# Antibody substitutions against a DUF4428 domain-containing protein

The antibody Fv covers a mixed surface of the DUF4428 domain-containing protein: a tyrosine-rich helix and loop, hydrophobic strands, and a helix bearing lysines and arginines. All structures and binding effects here are computed, not measured.

Target: MRKVYCDYCGRQAEYVDSKVIYGKSYGMMYLCRNCMAYVGVHKGTDKPLGRLANAELRCWKKRAHAVFDPLWQRGRFRGHRNAAYGWLAQKMGLPVEQTHIGMFDVAQCRKAIHIIENETRGGSSHG

Starting design: VH: QVQLVESGGGVVQPGRSLRLSCAASGFSFNFLNMHWVRQTPDRGLEWVAIIRDGGSKTFYADSVKGRFTISRDNYKNTLYLQMNSLRAEDTAVYFCARELPFFEYDDYLDYWGQGTLVTVSS VL: DIQMTQSPSTLSASVGDRVTITCRASQSGYIIVAWYQQKPGKAPKLLIYKDSNLYTGVPSRFSGSGSGTEFTLTISGLQPDDFVTYYCLQDDGHWTFGQGTKVEIK

Computed backbone of the complex, before any changes:
Amino acid sequence: MRKVYCDYCGRQAEYVDSKVIYGKSYGMMYLCRNCMAYVGVHKGTDKPLGRLANAELRCWKKRAHAVFDPLWQRGRFRGHRNAAYGWLAQKMGLPVEQTHIGMFDVAQCRKAIHIIENETRGGSSHG
Amino acid sequence: QVQLVESGGGVVQPGRSLRLSCAASGFSFNFLNMHWVRQTPDRGLEWVAIIRDGGSKTFYADSVKGRFTISRDNYKNTLYLQMNSLRAEDTAVYFCARELPFFEYDDYLDYWGQGTLVTVSS
Amino acid sequence: DIQMTQSPSTLSASVGDRVTITCRASQSGYIIVAWYQQKPGKAPKLLIYKDSNLYTGVPSRFSGSGSGTEFTLTISGLQPDDFVTYYCLQDDGHWTFGQGTKVEIK
Repeated sequence: MRKVYCDYCGRQAEYVDSKVIYGKSYGMMYLCRNCMAYVGVHKGTDKPLGRLANAELRCWKKRAHAVFDPLWQRGRFRGHRNAAYGWLAQKMGLPVEQTHIGMFDVAQCRKAIHIIENETRGGSSHG
Repeated sequence: QVQLVESGGGVVQPGRSLRLSCAASGFSFNFLNMHWVRQTPDRGLEWVAIIRDGGSKTFYADSVKGRFTISRDNYKNTLYLQMNSLRAEDTAVYFCARELPFFEYDDYLDYWGQGTLVTVSS
Repeated sequence: DIQMTQSPSTLSASVGDRVTITCRASQSGYIIVAWYQQKPGKAPKLLIYKDSNLYTGVPSRFSGSGSGTEFTLTISGLQPDDFVTYYCLQDDGHWTFGQGTKVEIK
């Protein structure tokens, strides 16, 4: 069985149906009740989408995805999600295998948003 | 079995205050972001405010900023909206709504209460 | 401020018709749209989230599409219960509803 741990307190997360929290199932999740942190799983698997996230990190991940995902959904990397993440890894100074928004902490989300917003607002710049 | 029930609406004079409540049941309230949305016949739906499941972060529509305060009591499973300095344009049906759980960073409202009417008139 | 312009404001149709409702955002960018149905005297109900995903329990005659600044809700084969009002909602950090489209029986 896959073991997943909470980055906030170090305890092993529970693997539960999300309905125990939400009253209706939205799939399985890894939950840390102590830190009120959770993460979903890849469809049809028990593989977590990333690190467990508390309320603050979930908000920052949402913002990061909102600026990043359009780049490969309909922008300059359209259809090429891996290329978009390769570009982001280069800009953030991170290894490609560690560059996934689901794995980011708050600081990494904020840095990613800053980089992406500067690049998408960037036409010519005079200084 | 998820249920949201608003209360506290009524008729008030301009400049006065009113506090709305939203009782939640059938889910673990403290895990979810909660919203207030209001509706009028002529302007339709207007988002009003959000409070995150941690309780420390709030955001407001420009039309109510500085006058309205969203809060929550996670022990009582209750959401509140304190409405101060009420104006005629605040007349609306006020809904509480819960945000769908975060799985793919989407923000949308999956369960709503039935609403409570606030009428601001002389 | 992003404005959402929903069209048409009112739509007349018959049972079985295919109808399309459009929302246009005032700004280009990273826009994600949800669609809601509201029966008179009731709270809105979620139909479509993240542009094109059908919410659980929603009939398959409802579909969503679009990107950029233009988004559509399509109802294929209108049923009697579908003659109600529809709203789009965009989320870019501020929640903005369209003004609504009332679907009326012809």

Numbering is sequential along each chain. Initially, CDR-H1 lies against target Ile21 and Tyr22, while CDR-H3 and the light chain both reach target Tyr26 and Lys62.

## Trial 1: heavy-chain F27L, P101M, Y105L

With F27L, P101M and Y105L, predicted binding is far weaker. Heavy-chain Phe27 originally rests on target Tyr22, Pro101 grazes target Tyr22 and Tyr38, and Tyr105 meets target Lys62 and His65. Losing two rings may matter, but the variant cannot be reliably placed.

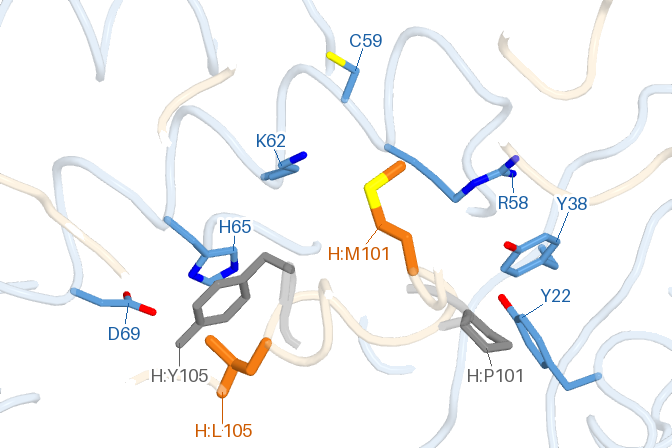
Heavy-chain Y105L and P101M near target Tyr22, Lys62 and His65, with old side chains gray, new ones orange and target residues blue. These views use one predicted model apiece and draw its polar contacts as dashes; the discussion ignores those that don't recur across predictions.

## Trial 2: heavy-chain F102L, D107E, Y111L

Together, F102L, D107E and Y111L are predicted to weaken binding greatly. Beforehand, heavy-chain Asp107 forms a salt bridge with target Lys62, Tyr111 contacts target Lys24, and Phe102 brushes target Tyr38. No dependable complex emerges to show which change matters.

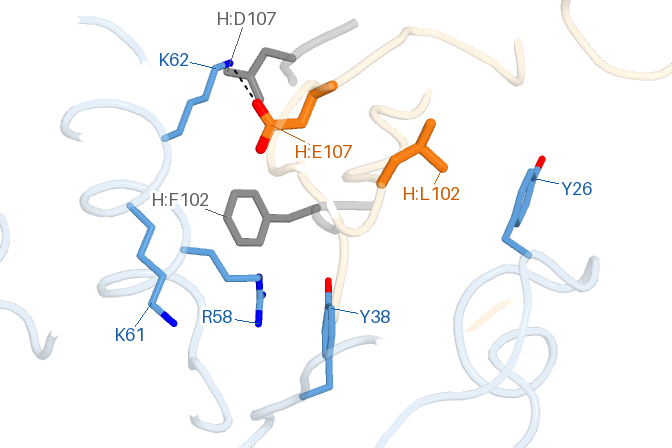
Heavy-chain F102L and D107E near target Tyr38 and Lys62.

## Trial 3: heavy-chain R98S, P101G; light-chain Y30T

Predicted binding is weaker with R98S, P101G and Y30T. They remove side chains that form hydrogen bonds: heavy-chain Arg98 to the target Tyr22 backbone, and light-chain Tyr30 to target Thr120. The new contacts are uncertain, as is each substitution's share.

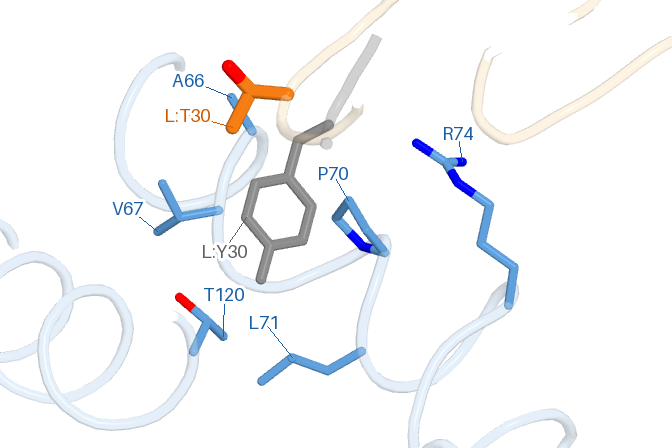
Light-chain Y30T, laid onto the earlier design's pose, near target Ala66, Pro70 and Thr120.

## Trial 4: heavy-chain D106S

D106S is predicted to strengthen binding and is carried forward. The aspartate has no steady contact, and serine only grazes target Lys62. Light-chain Tyr55 and Thr56 gain contacts with target Lys24, so the benefit may be indirect.

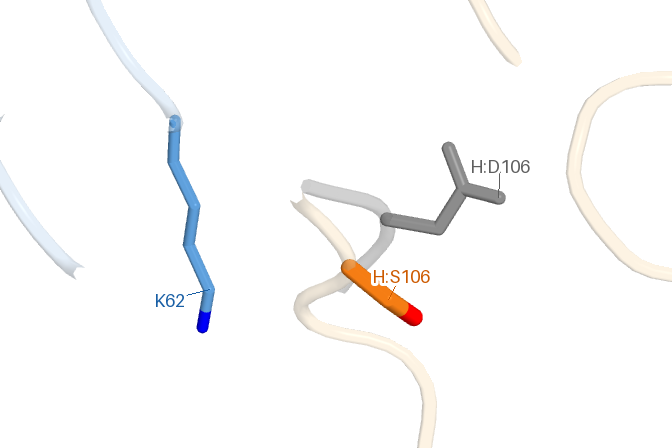
Heavy-chain D106S beside target Lys62.

## Trial 5: light-chain Y30R

Y30R leaves predicted binding about level with the best design so far and is not kept. Tyrosine lies against target Pro70 and Arg74, whereas arginine meets target Ala66 and Val67. Heavy-chain Arg98 and Leu100 lose contact with target Tyr26, without evident net cost.

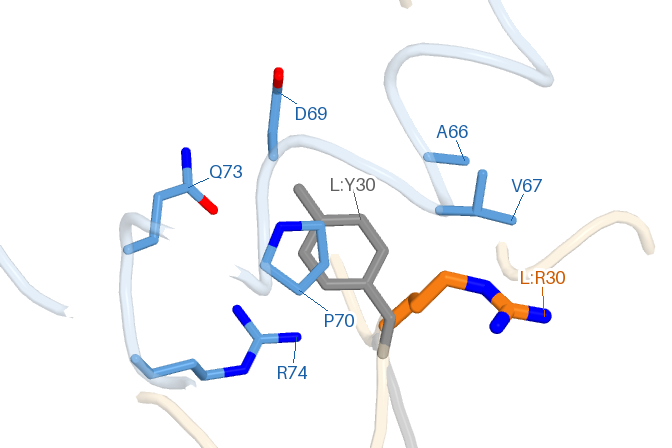
Light-chain Y30R near target Ala66, Val67, Pro70 and Arg74.

## Trial 6: heavy-chain R98K, F103I, S106T

Combining R98K, F103I and S106T makes predicted binding much weaker. Heavy-chain Arg98 has been hydrogen-bonding to target Tyr22 and Tyr26, with Phe103 spanning both and target Met29, Tyr38 and Gly40. Lysine and isoleucine may not reproduce this network, though the new arrangement is unresolved.

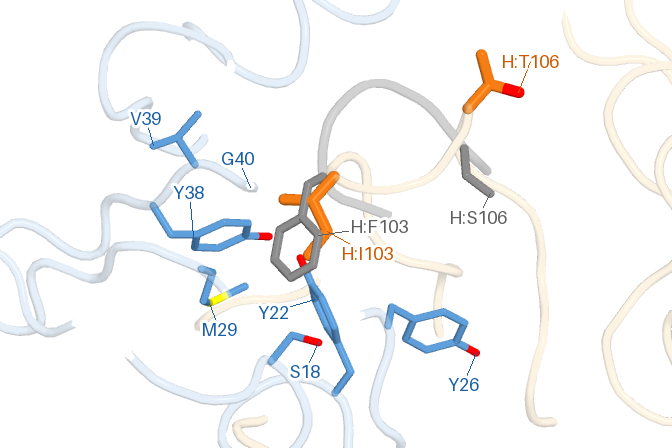
Heavy-chain F103I and S106T with target Tyr22, Tyr26 and Tyr38.

## Trial 7: heavy-chain L32I, R52L, D110A

L32I, R52L and D110A are predicted to weaken binding. Heavy-chain Ile32 still meets target Tyr22, and Leu52 contacts target Ala55 and Cys59. However, target Tyr26 loses hydrogen bonds from heavy-chain Asp110 and Arg98, plus packing from Leu100, which plausibly outweighs gains elsewhere.

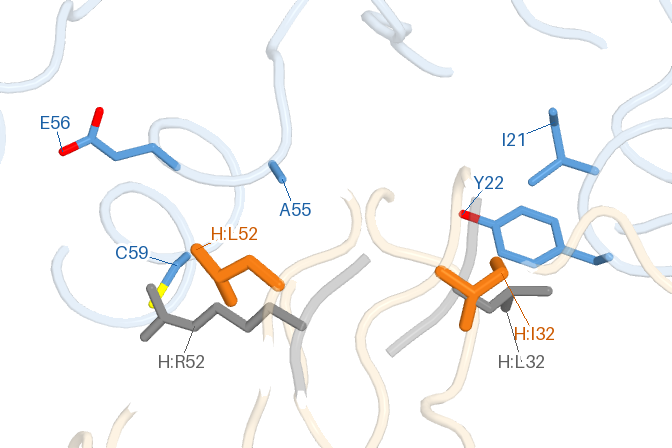
Heavy-chain L32I and R52L near target Tyr22, Ala55 and Cys59.

## Trial 8: heavy-chain F27N

F27N alone makes predicted binding far weaker. Phenylalanine rests against target Tyr22, and the variant yields no trustworthy placement. Small, polar asparagine probably cannot replace the ring's packing or its support of CDR-H1.

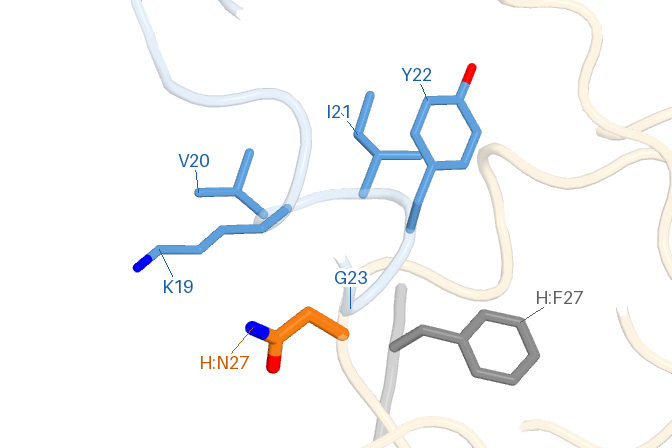
Heavy-chain F27N near target Ile21 and Tyr22.

## Trial 9: heavy-chain D53K

D53K is predicted to weaken binding sharply. Aspartate forms a salt bridge with target Arg58, so lysine would bring like charges together. Repulsion is a reasonable inference, although the variant's contacts cannot be established.

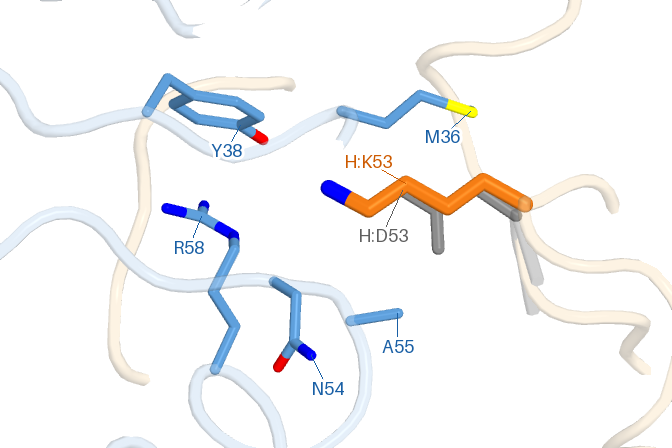
Heavy-chain D53K near target Ala55 and Arg58.

## Trial 10: heavy-chain P101G

Predicted binding is stronger with P101G, which is kept. Proline sits against target Tyr22 and Tyr26, while glycine only skims the surface. Its flexibility may let neighbours settle: heavy-chain Leu100 now reaches target Tyr22, and Phe102 gains contact with target Ser18 and a backbone hydrogen bond to Tyr22. This suggests that trial 3 suffers from the accompanying substitutions.

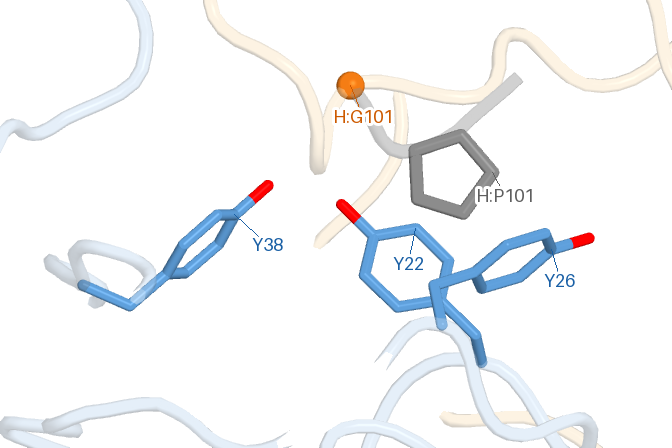
Heavy-chain P101G near target Tyr22, Tyr26 and Tyr38.

## Trial 11: heavy-chain N30I, D53Q, E104D

N30I, D53Q and E104D together strengthen predicted binding, and all are retained. Heavy-chain Ile30 keeps the contact with target Met36. Gln53 trades the salt bridge to target Arg58 for packing and hydrogen bonds to the backbone at target Met36 and Ala55. Shortening heavy-chain Glu104 loses target Lys61 and His65. The gains may outweigh these losses, but no substitution is isolated.

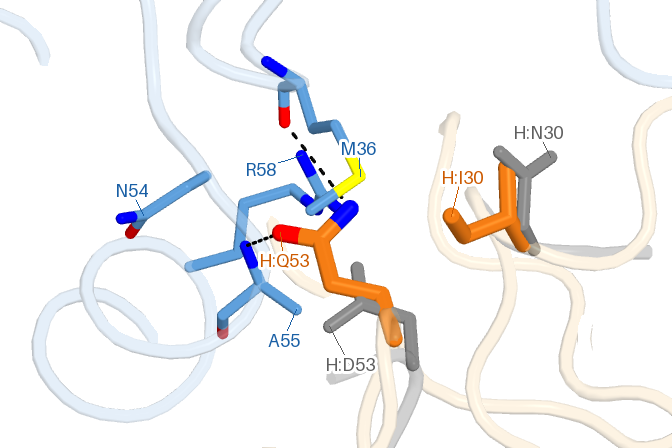
Heavy-chain D53Q and N30I near target Met36, Ala55 and Arg58.

## Trial 12: heavy-chain Q53E, L100Y, Y105S

With Q53E, L100Y and Y105S, predicted binding is weaker than for the best design so far. Heavy-chain Glu53 restores the bridge to target Arg58 but, lacking glutamine's amide donor, loses the backbone hydrogen bonds. Heavy-chain Tyr100 keeps leucine's partners, while Ser105 gives up target His65 and most contact with Lys62. Either loss could contribute.

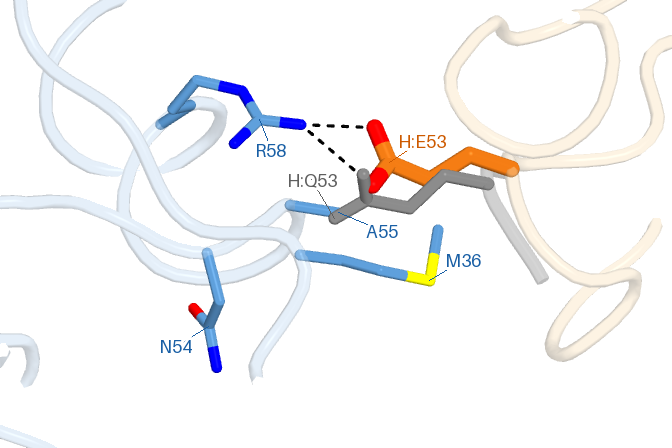
Heavy-chain Q53E near target Met36, Ala55 and Arg58.

## Trial 13: heavy-chain F31Y, F103D; light-chain D91E

Predicted binding is essentially unchanged by F31Y, F103D and D91E, which are not kept. Heavy-chain Tyr31 preserves the ring's contacts and adds target Tyr38. Heavy-chain Asp103 loses target Tyr26, and light-chain Glu91 loses target Lys62. New contacts from heavy-chain Asp104 to target Lys61 and Lys62 may compensate.

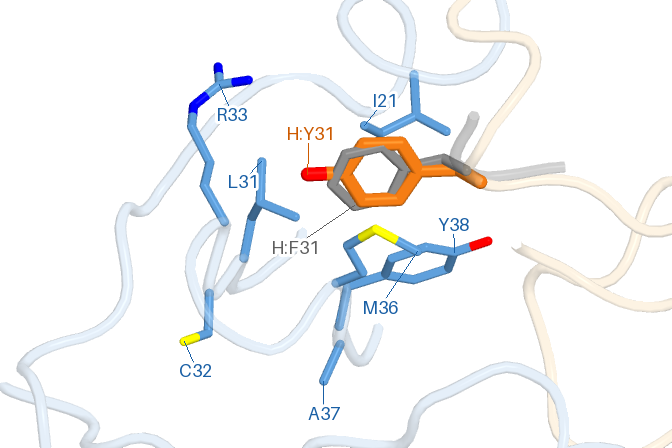
Heavy-chain F31Y near target Ile21, Leu31, Met36 and Tyr38.

## Trial 14: heavy-chain L100V, Y108F; light-chain I32L

L100V, Y108F and I32L are predicted to strengthen binding and are adopted. Heavy-chain Val100 still touches target Tyr22 and Tyr26. Two positions without steady contacts now engage: heavy-chain Phe108 meets target Tyr26, and light-chain Leu32 meets target Lys62. This added nonpolar packing may explain the joint gain.

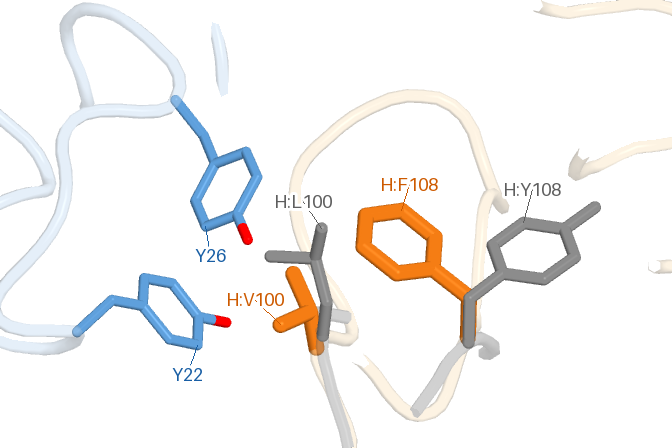
Heavy-chain L100V and Y108F near target Tyr22 and Tyr26.

## The resulting design

The best design overall comes from trial 14, with predicted binding far stronger than at the start. It carries heavy-chain N30I, D53Q, L100V, P101G, E104D, D106S and Y108F, plus light-chain I32L.

Final design: VH: QVQLVESGGGVVQPGRSLRLSCAASGFSFIFLNMHWVRQTPDRGLEWVAIIRQGGSKTFYADSVKGRFTISRDNYKNTLYLQMNSLRAEDTAVYFCAREVGFFDYSDFLDYWGQGTLVTVSS VL: DIQMTQSPSTLSASVGDRVTITCRASQSGYILVAWYQQKPGKAPKLLIYKDSNLYTGVPSRFSGSGSGTEFTLTISGLQPDDFVTYYCLQDDGHWTFGQGTKVEIK

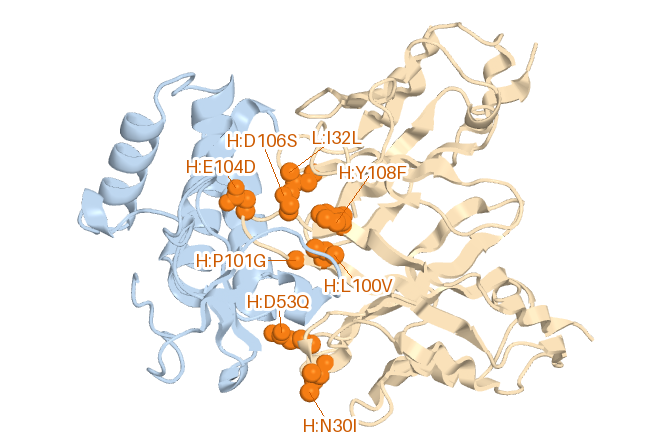
The whole final complex, target pale blue and binder pale orange, with side chains that differ from the start as orange spheres.

## What this target wants

The predictions favor aromatic and aliphatic side chains around target Tyr22 and Tyr26, supplied by heavy-chain Phe27, Leu32, Val100, Phe102 and Phe108, with hydrogen bonds from heavy-chain Arg98 and Asp110 and light-chain Tyr55. Small residues suit CDR-H3 at Gly101 and Ser106, each supported by a single substitution.

Near target Met36, they favor nonpolar heavy-chain Ile30 and Phe31 and a neutral hydrogen-bond donor at Gln53. Target Lys62 takes acidic partners, heavy-chain Asp107 and light-chain Asp91, beside light-chain Leu32, while heavy-chain Tyr105 covers target His65. These preferences rest on modelled contacts and grouped substitutions.

The clearest things to avoid are a small polar residue at heavy-chain position 27 and a positive charge at heavy-chain position 53. Stripping hydrogen bonds from target Tyr26 also looks unfavorable, though less certainly.